Designing a minibinder for a Tissierellales head-tail connector protein

The surface this binder covers on the head-tail connector protein from Tissierellales is mostly helical. It offers a hydrophobic patch of tryptophan, leucine and valine side chains, accompanied by polar and charged residues, including an arginine on a loop.

Target sequence: MINLQETKEWLRVDYDEDDTQIQLLIDTAETYLRDSIDDFDIKLVNDKFKNKAKLVMLVLVTNWYDNREFTELNVDEKVRYTINSLIQQMKHGYYGDINE

Starting binder, 88 residues: SLNLSKKAREKFEELKEQVRKWKEEGLSAKEIKPRLLRMITKFLMNPDPDEDFEEFVADIFDLMEKLVELLKGTEEEIEEGLKKFLNQ

Structure prediction before any mutation:
């Protein structure tokens, strides 16, 4: 969904030493959204949903990467509220009528 | 045209002021873009937990979506996007 190079650009990381960790965070973020949103893979065909999902993944990865030395993959309480709010918007957002 | 809640508007003005400072410091559009995107991401990671929380998060995320689209392309296209951003 998001690739390593674009994620590193978002994080402003210009070295390679963390590539394996960053890729793990990318994979974890995708799994997090897939497990949180019913029919995630079906909804990904909608470009608006897909673009929102990519940005939510970047928020997750940014949080986990910035806090990598203080907490493992735990989401800070405020960040968890934000992510849950964004997930609810994605679940209930209007992306066009599927039956149309 | 941006229709933002009061708290989101305050953060939007902070973003614009910071862009002006980065331009005064001599940063190029390509240098400003990633800094700006990380700054708005930080607002999402540390929202004020109050009754307007959901509206704030939605407004800031919508602003972030628009900003990503506005800042695509070459140095010149990003510079034009920053001008449009500052005039909002």
């Amino acid at each position: 969904m998001i690739n390593l190079q674009e994620t590193k650009e978002w994080l402003r990381v210009d070295y390679d030493e963390d590539d394996t960790q960053i890729q793990l965070l990318i994979d974890t973020a995708e799994t997090y959204l897939r497990d949180s949103i019913d029919d995630f893979d079906i909804k990904l065909v909608n470009d608006k949903f897909k673009n929102k999902a990519k940005l939510v993944m970047l928020v997750l990865v940014t949080n986990w990467y910035d806090n990598r030395e203080f907490t493992e993959l735990n989401v800070d309480e405020k960040v968890r509220y934000t992510i849950n709010s964004l997930i609810q918007q994605m679940k209930h957002g209007y992306y066009g009528d599927i039956n149309e | 045209s941006l229709n933002l809640s009061k708290k989101a508007r305050e953060k939007f003005e902070e973003l614009k002021e910071q862009v002006r400072k980065w331009k005064e410091e001599g940063l190029s559009a390509k240098e400003i873009k990633p800094r700006l995107l990380r700054m708005i991401t930080k607002f999402l990671m540390n929202p004020d937990p109050d009754e307007d929380f959901e509206e704030f998060v939605a407004d800031i995320f919508d602003l972030m979506e628009k900003l990503v689209e506005l800042l695509k392309g070459t140095e010149e296209e990003i510079e034009e996007g920053l001008k449009k951003f500052l005039n909002q």

The binder meets this surface with its second and third helices and the loop between them. Each candidate makes one or more changes to the working design, meaning the best binder so far, and is compared with it. All structures and outcomes here come from computation, with nothing measured at the bench.

1. N46Q and V57M come together. Binder Asn46, on helix 2, hydrogen-bonds to target Lys78, while binder Val57, on helix 3, rests against target Thr82 and Leu86. For binding to the target, the pair is predicted to be detrimental. Met57 keeps the valine's partners and adds target Ser85, but Gln46 finds no lasting contact. The lost hydrogen bond may be the cost, although packing also shifts elsewhere and neither change is tested alone.

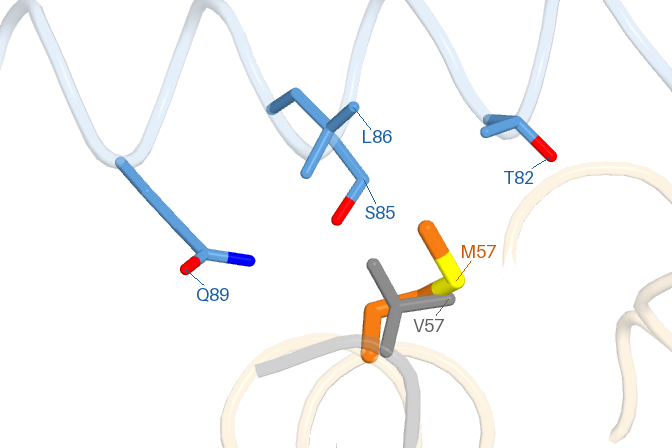
V57M beside target Thr82, Ser85, Leu86 and Gln89, with the old side chain gray, the new one orange and target residues blue. In every panel, a dashed line is a polar contact in that particular model; only those that persist from model to model count as bonds in the text.

2. F53H replaces a helix 3 phenylalanine that lies against target Tyr81 and Ser85. In simulations of the complex, this variant is predicted to bind less favorably than the working design. His53 keeps only Tyr81, and neighboring binder Glu54 loses its hydrogen bond to Ser85. In these surroundings, the smaller, more polar ring seems to give up contact without gaining a polar partner.

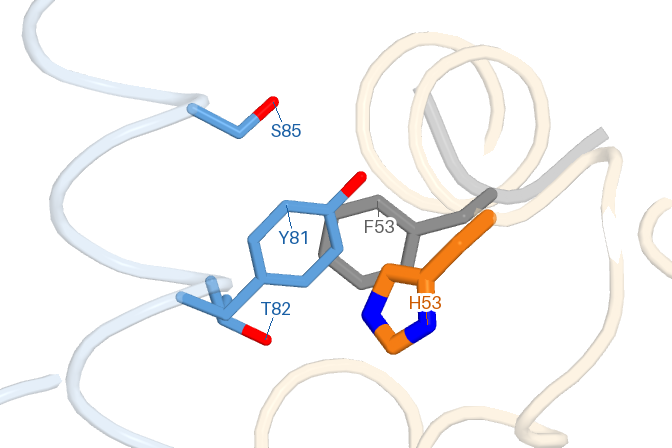
F53H with target Tyr81, Thr82 and Ser85.

3. This candidate combines M45R, V57P and A58S. Binder Met45, on helix 2, touches target Thr62, Asn63 and Val79; Val57 meets target Thr82 and Leu86; and Ala58 grazes target Gln89. The binder's modelled hold on the target is weaker. Arg45 forms a salt bridge with target Asp66, but the binder shifts position, and Pro57 and Ser58 only brush Gln89. Proline may distort helix 3 while also removing the valine's packing.

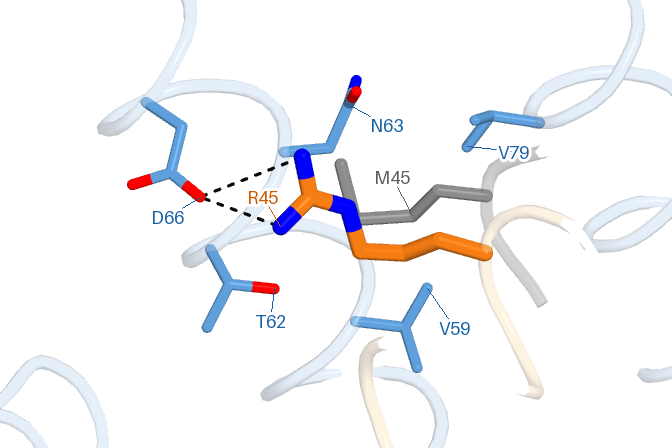
M45R among target Val59, Thr62, Asn63, Asp66 and Val79.

4. M45L changes only the methionine that touches target Thr62, Asn63 and Val79. Its predicted effect on binding is beneficial, and it is carried forward. Leu45 keeps Asn63 and Val79 and trades Thr62 for target Val59, which binder Met64 now reaches too. A compact, branched hydrophobe probably fits between these valines better than a long, flexible one.

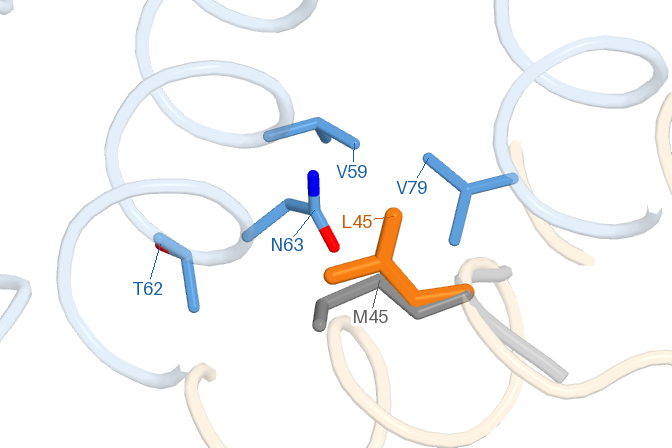
M45L with target Val59, Thr62, Asn63 and Val79.

5. Next are R35L, L44A and E65T. Binder Arg35 sits against the similarly charged target Arg12. Leu44 touches target Val59 and has a backbone hydrogen bond to target Thr82, while Glu65 pairs with target Lys52 and contacts Leu55. The variant is expected to bind far less favorably than the working design. No reliable arrangement of the complex emerges, so lost leucine packing and a lost salt bridge are only plausible causes.

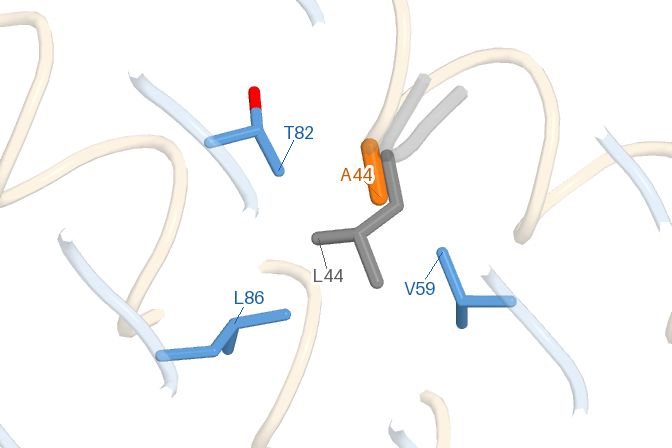
L44A near target Val59, Thr82 and Leu86.

6. L44R alone replaces that helix 2 leucine, which contacts target Val59 and Thr82. The binder's predicted hold is much weaker. Its placement is too uncertain to read new contacts, but a charged group would probably be costly to bury beside a valine.

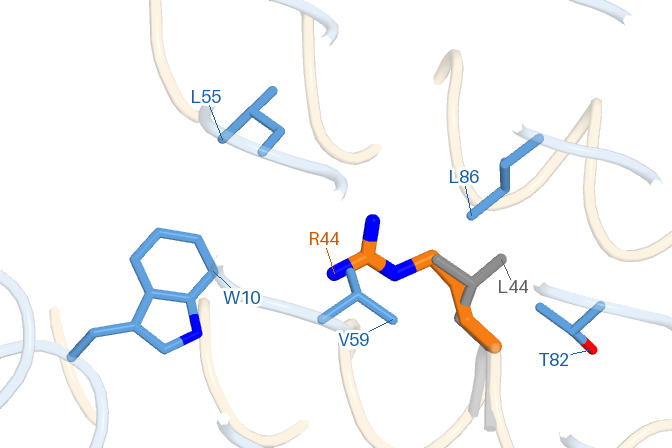
L44R laid onto the earlier design's pose, with target Trp10, Leu55, Val59, Thr82 and Leu86.

7. M64Y alters a helix 3 methionine that lies across target Trp10, Leu55 and Val59. For binding, the change is computed to be strongly detrimental. The complex has no dependable geometry. One possibility is that methionine bends to fit this hydrophobic space, whereas a rigid ring with a hydroxyl cannot.

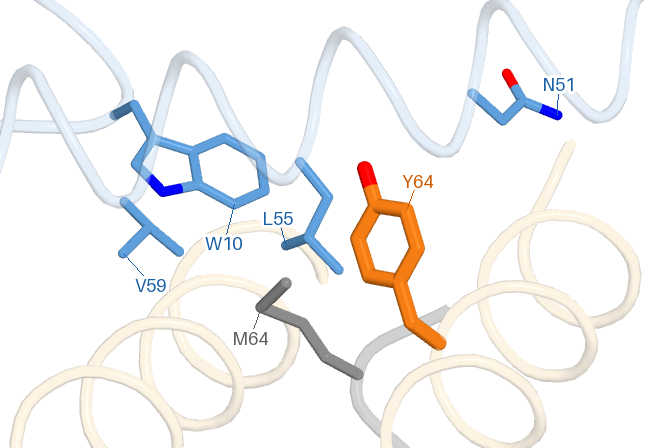
M64Y with target Trp10, Asn51, Leu55 and Val59.

8. L37P swaps the helix 2 leucine that leans on target Trp10. In simulations, the variant is predicted to bind much less favorably than the working design. Pro37 still touches Trp10, but binder Lys42 loses its salt bridge to target Asp66. Proline lacks the backbone NH that helical hydrogen bonding needs, so a disturbance along the helix is a reasonable inference.

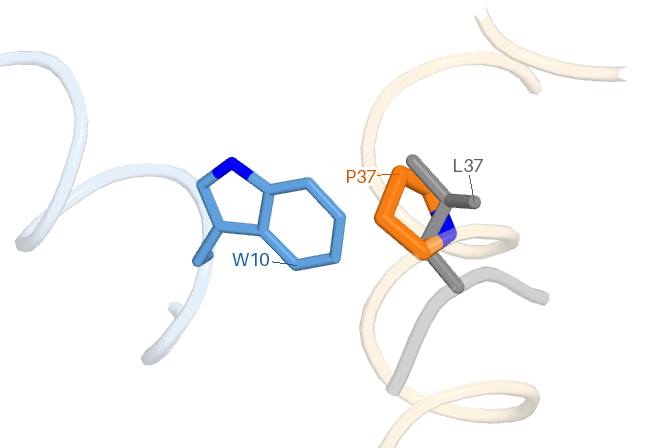
L37P beside target Trp10.

9. L45K is paired with E54L. Binder Leu45 nestles among target Val59, Asn63 and Val79, and Glu54 hydrogen-bonds to target Ser85. The expected hold on the target is far weaker, and the binder cannot be placed with confidence. Putting a charge between valines and removing a hydrogen-bonding side chain could both contribute.

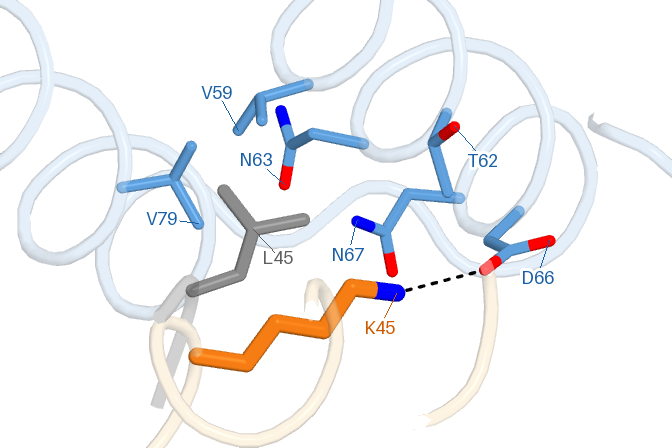
L45K with target Val59, Thr62, Asn63, Asp66, Asn67 and Val79.

10. A58H and F61I both fall on helix 3. Binder Ala58 skims target Gln89, while Phe61 spans target Lys52, Leu55, Val56 and Leu86. The pair is predicted to be very detrimental to binding. His58 settles against Gln89, but Ile61 retains only Leu55 and Leu86, and binder Met64 loses target Val59. Losing the broad aromatic ring is the likelier cause, though the histidine cannot be cleared.

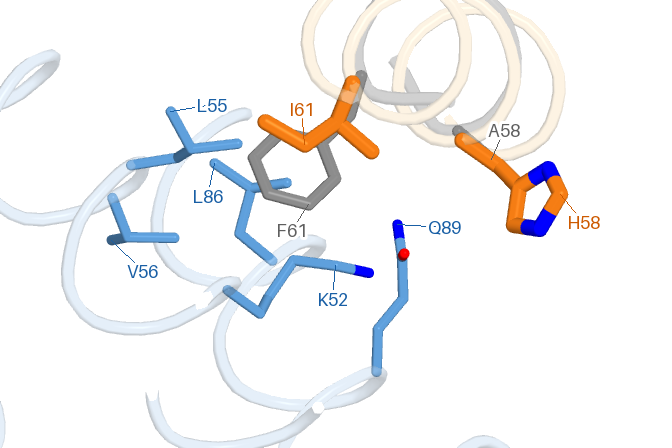
F61I and A58H with target Lys52, Leu55, Val56, Leu86 and Gln89.

11. This candidate carries L45E, P47E and E54R. Beforehand, Leu45 contacts target Val59, Asn63 and Val79, Pro47 in the binder's loop touches target Lys78, and Glu54 bonds to target Ser85. The modelled variant binds far less favorably than the working design. It yields no trustworthy contacts, though burying a carboxylate at position 45 is a natural suspect.

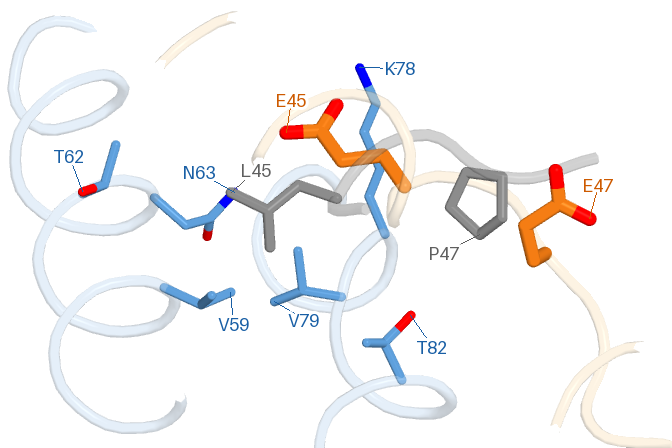
L45E and P47E with target Val59, Thr62, Asn63, Lys78, Val79 and Thr82.

12. L45N puts a polar side chain of similar size where leucine meets target Val59, Asn63 and Val79. The binder's computed hold is weaker. Asn45 hydrogen-bonds to the backbone of Val59 and stays against Asn63, but loses Val79. The new bond apparently does not repay the lost hydrophobic packing and the cost of taking an amide out of water.

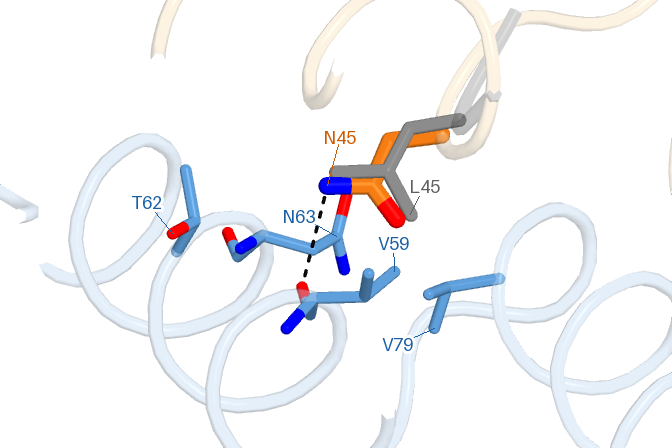
L45N among target Val59, Thr62, Asn63 and Val79.

13. L45F exchanges the same leucine, between target Val59, Asn63 and Val79, for an aromatic residue. Its predicted effect on binding is strongly detrimental. Phe45 touches target Thr62, Asn63 and Val79, just as the original methionine does, so the contacts alone do not explain so large a drop. The ring may be too bulky or rigid for the site.

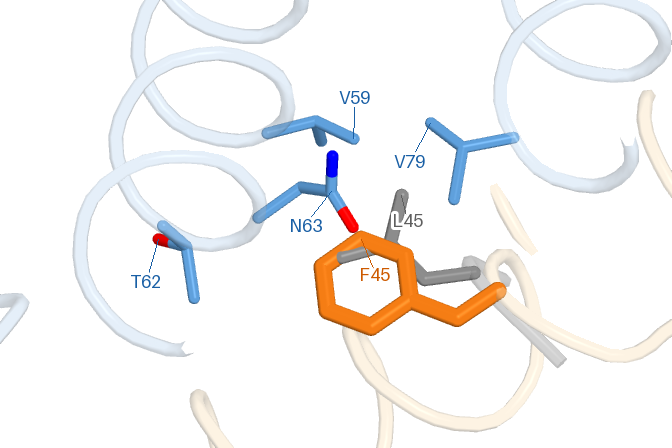
L45F among target Val59, Thr62, Asn63 and Val79.

14. T41Y and K42Q change neighbors on helix 2. Binder Thr41 sits against target Val59 and Thr62, and Lys42 forms a salt bridge with target Asp66. In simulations, this variant is computed to bind much less favorably than the working design. Tyr41 keeps the threonine's partners and bonds to the backbone of target Asn63, but Gln42 has no stable partner, and binder Arg38 and Met64 lose some packing. The missing charge pair, crowding by tyrosine, or both may be responsible.

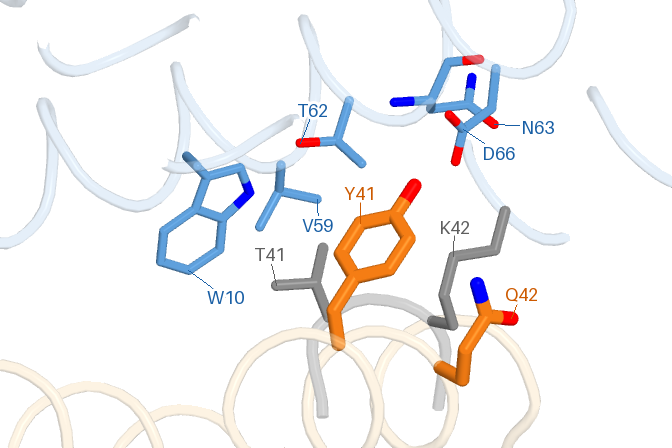
T41Y and K42Q with target Trp10, Val59, Thr62, Asn63 and Asp66.

15. L44S returns to the leucine that touches target Val59 and bonds through its backbone to target Thr82. The predicted hold is far weaker. Ser44 preserves the backbone bond but loses Val59, while binder Phe61 trades target Lys52 for Val59. Taken with the alanine and arginine candidates, this suggests that position 44 needs hydrophobic bulk.

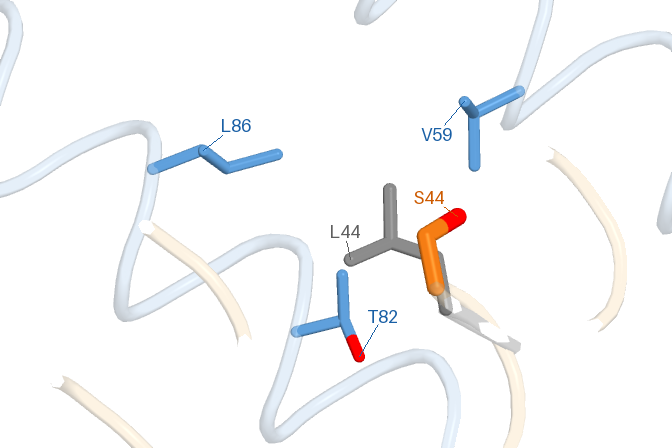
L44S near target Val59, Thr82 and Leu86.

16. K30R and P34T lie early in helix 2. Binder Lys30 has no persistent contact with the target, and Pro34 rests on target Arg12. For binding, the pair is predicted to be beneficial, and both join the working design. Thr34 keeps the packing and adds a hydrogen bond to Arg12, which also gains a salt bridge from binder Glu31. Arg30 still has no regular partner. Better engagement of Arg12 is the likely reason, but neither change is isolated.

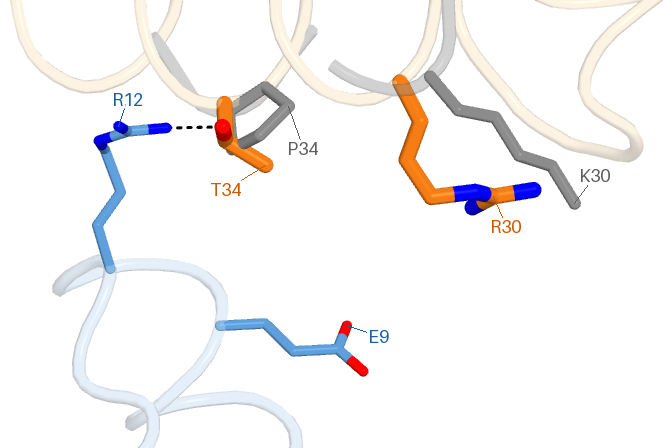
P34T and K30R with target Glu9 and Arg12.

17. P47A, F53H and E54D come together. In the working design, Pro47 now just grazes target Thr82, Phe53 lies against target Tyr81 and Thr82, and Glu54 bonds to target Ser85. The variant is predicted to bind more favorably than the working design, so all three are kept. Ala47 lightly touches target Lys78 and Thr82, His53 retains Tyr81 and hydrogen-bonds to Thr82, and Asp54 holds Ser85. Binder Asp48 gains a salt bridge to Lys78, while binder Pro49 and Val57 pick up Tyr81 and Thr82, respectively. Since F53H alone fares worse in candidate 2, its effect probably depends on its surroundings, perhaps on how the loop sits.

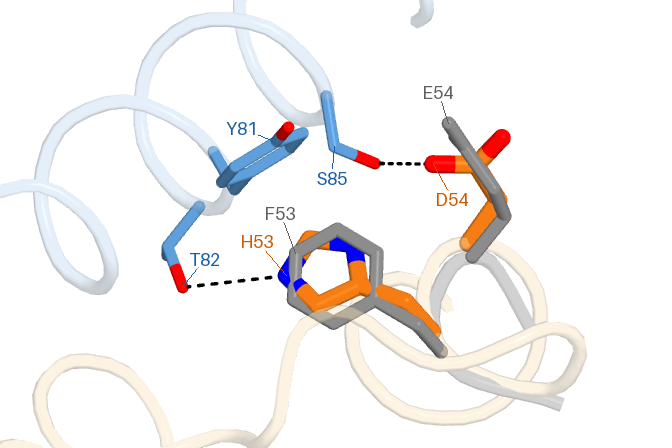
F53H and E54D with target Tyr81, Thr82 and Ser85.

18. This candidate combines R30M, L44N and E65I. Binder Arg30 has no consistent target partner, Leu44 bonds through its backbone to target Thr82, and Glu65 pairs with target Lys52 and touches Leu55. The modelled hold is much weaker, with no convincing placement of the binder. A polar residue at 44 fits the earlier losses there, though removing the salt bridge may also matter.

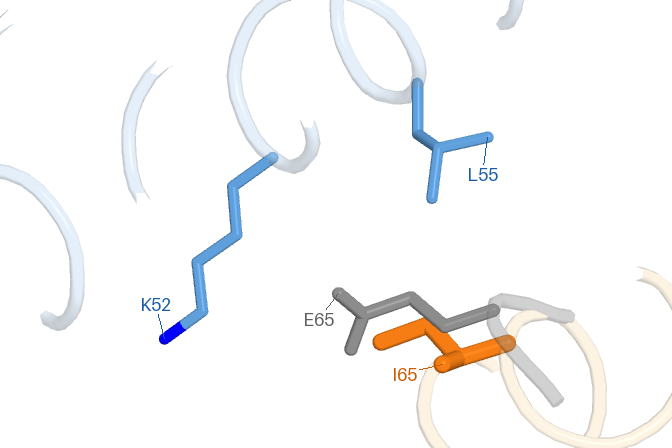
E65I beside target Lys52 and Leu55.

The best design overall is candidate 17, which carries K30R, P34T, M45L, P47A, F53H and E54D. It is predicted to bind far more favorably than the starting binder, and its interface is modelled with confidence.

Final sequence: SLNLSKKAREKFEELKEQVRKWKEEGLSAREIKTRLLRMITKFLLNADPDEDHDEFVADIFDLMEKLVELLKGTEEEIEEGLKKFLNQ

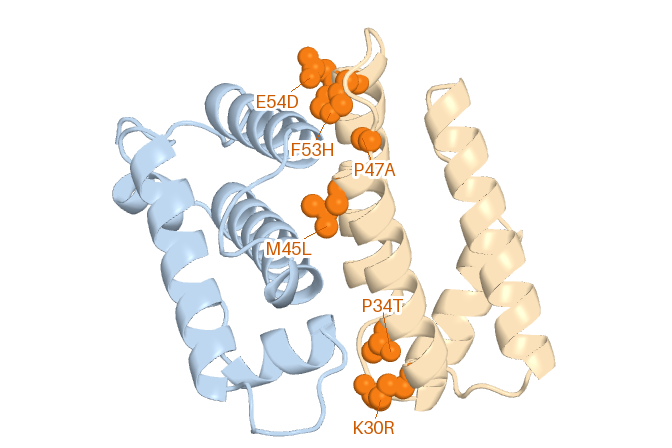
The whole final complex, with the target pale blue, the binder pale orange and side chains that differ from the start as orange spheres.

Against this target, the predictions favor a closely fitted hydrophobic center. Leucine is the best residue tried at binder position 45, between target Val59 and Val79. Every candidate that replaces binder Leu44 fares much worse, even though its final contact is through the backbone, so its side chain may also support the binder's own fold. The favored design keeps a broad aromatic ring at 61 against target Leu55, Val56 and Leu86, a flexible methionine at 64, and compact residues at 41 and 57. Binder Leu37, Met64 and Val68 cover target Trp10.

Around that center, the predictions favor matched polar partners: binder Glu31 and Thr34 for target Arg12, binder Arg38 and Lys42 for target Asp66, binder Asp48 for target Lys78, and binder Glu65 for target Lys52. Binder His53 and Asp54 hydrogen-bond to target Thr82 and Ser85, and are supported only as a set with Ala47.

The predictions disfavor charged or polar side chains at binder positions 44 and 45, aromatic replacements at 45 and 64, and new prolines within the contact helices. Shrinking binder Phe61 or giving up the salt bridges at 42 and 65 also looks risky, although that evidence comes only from combined changes.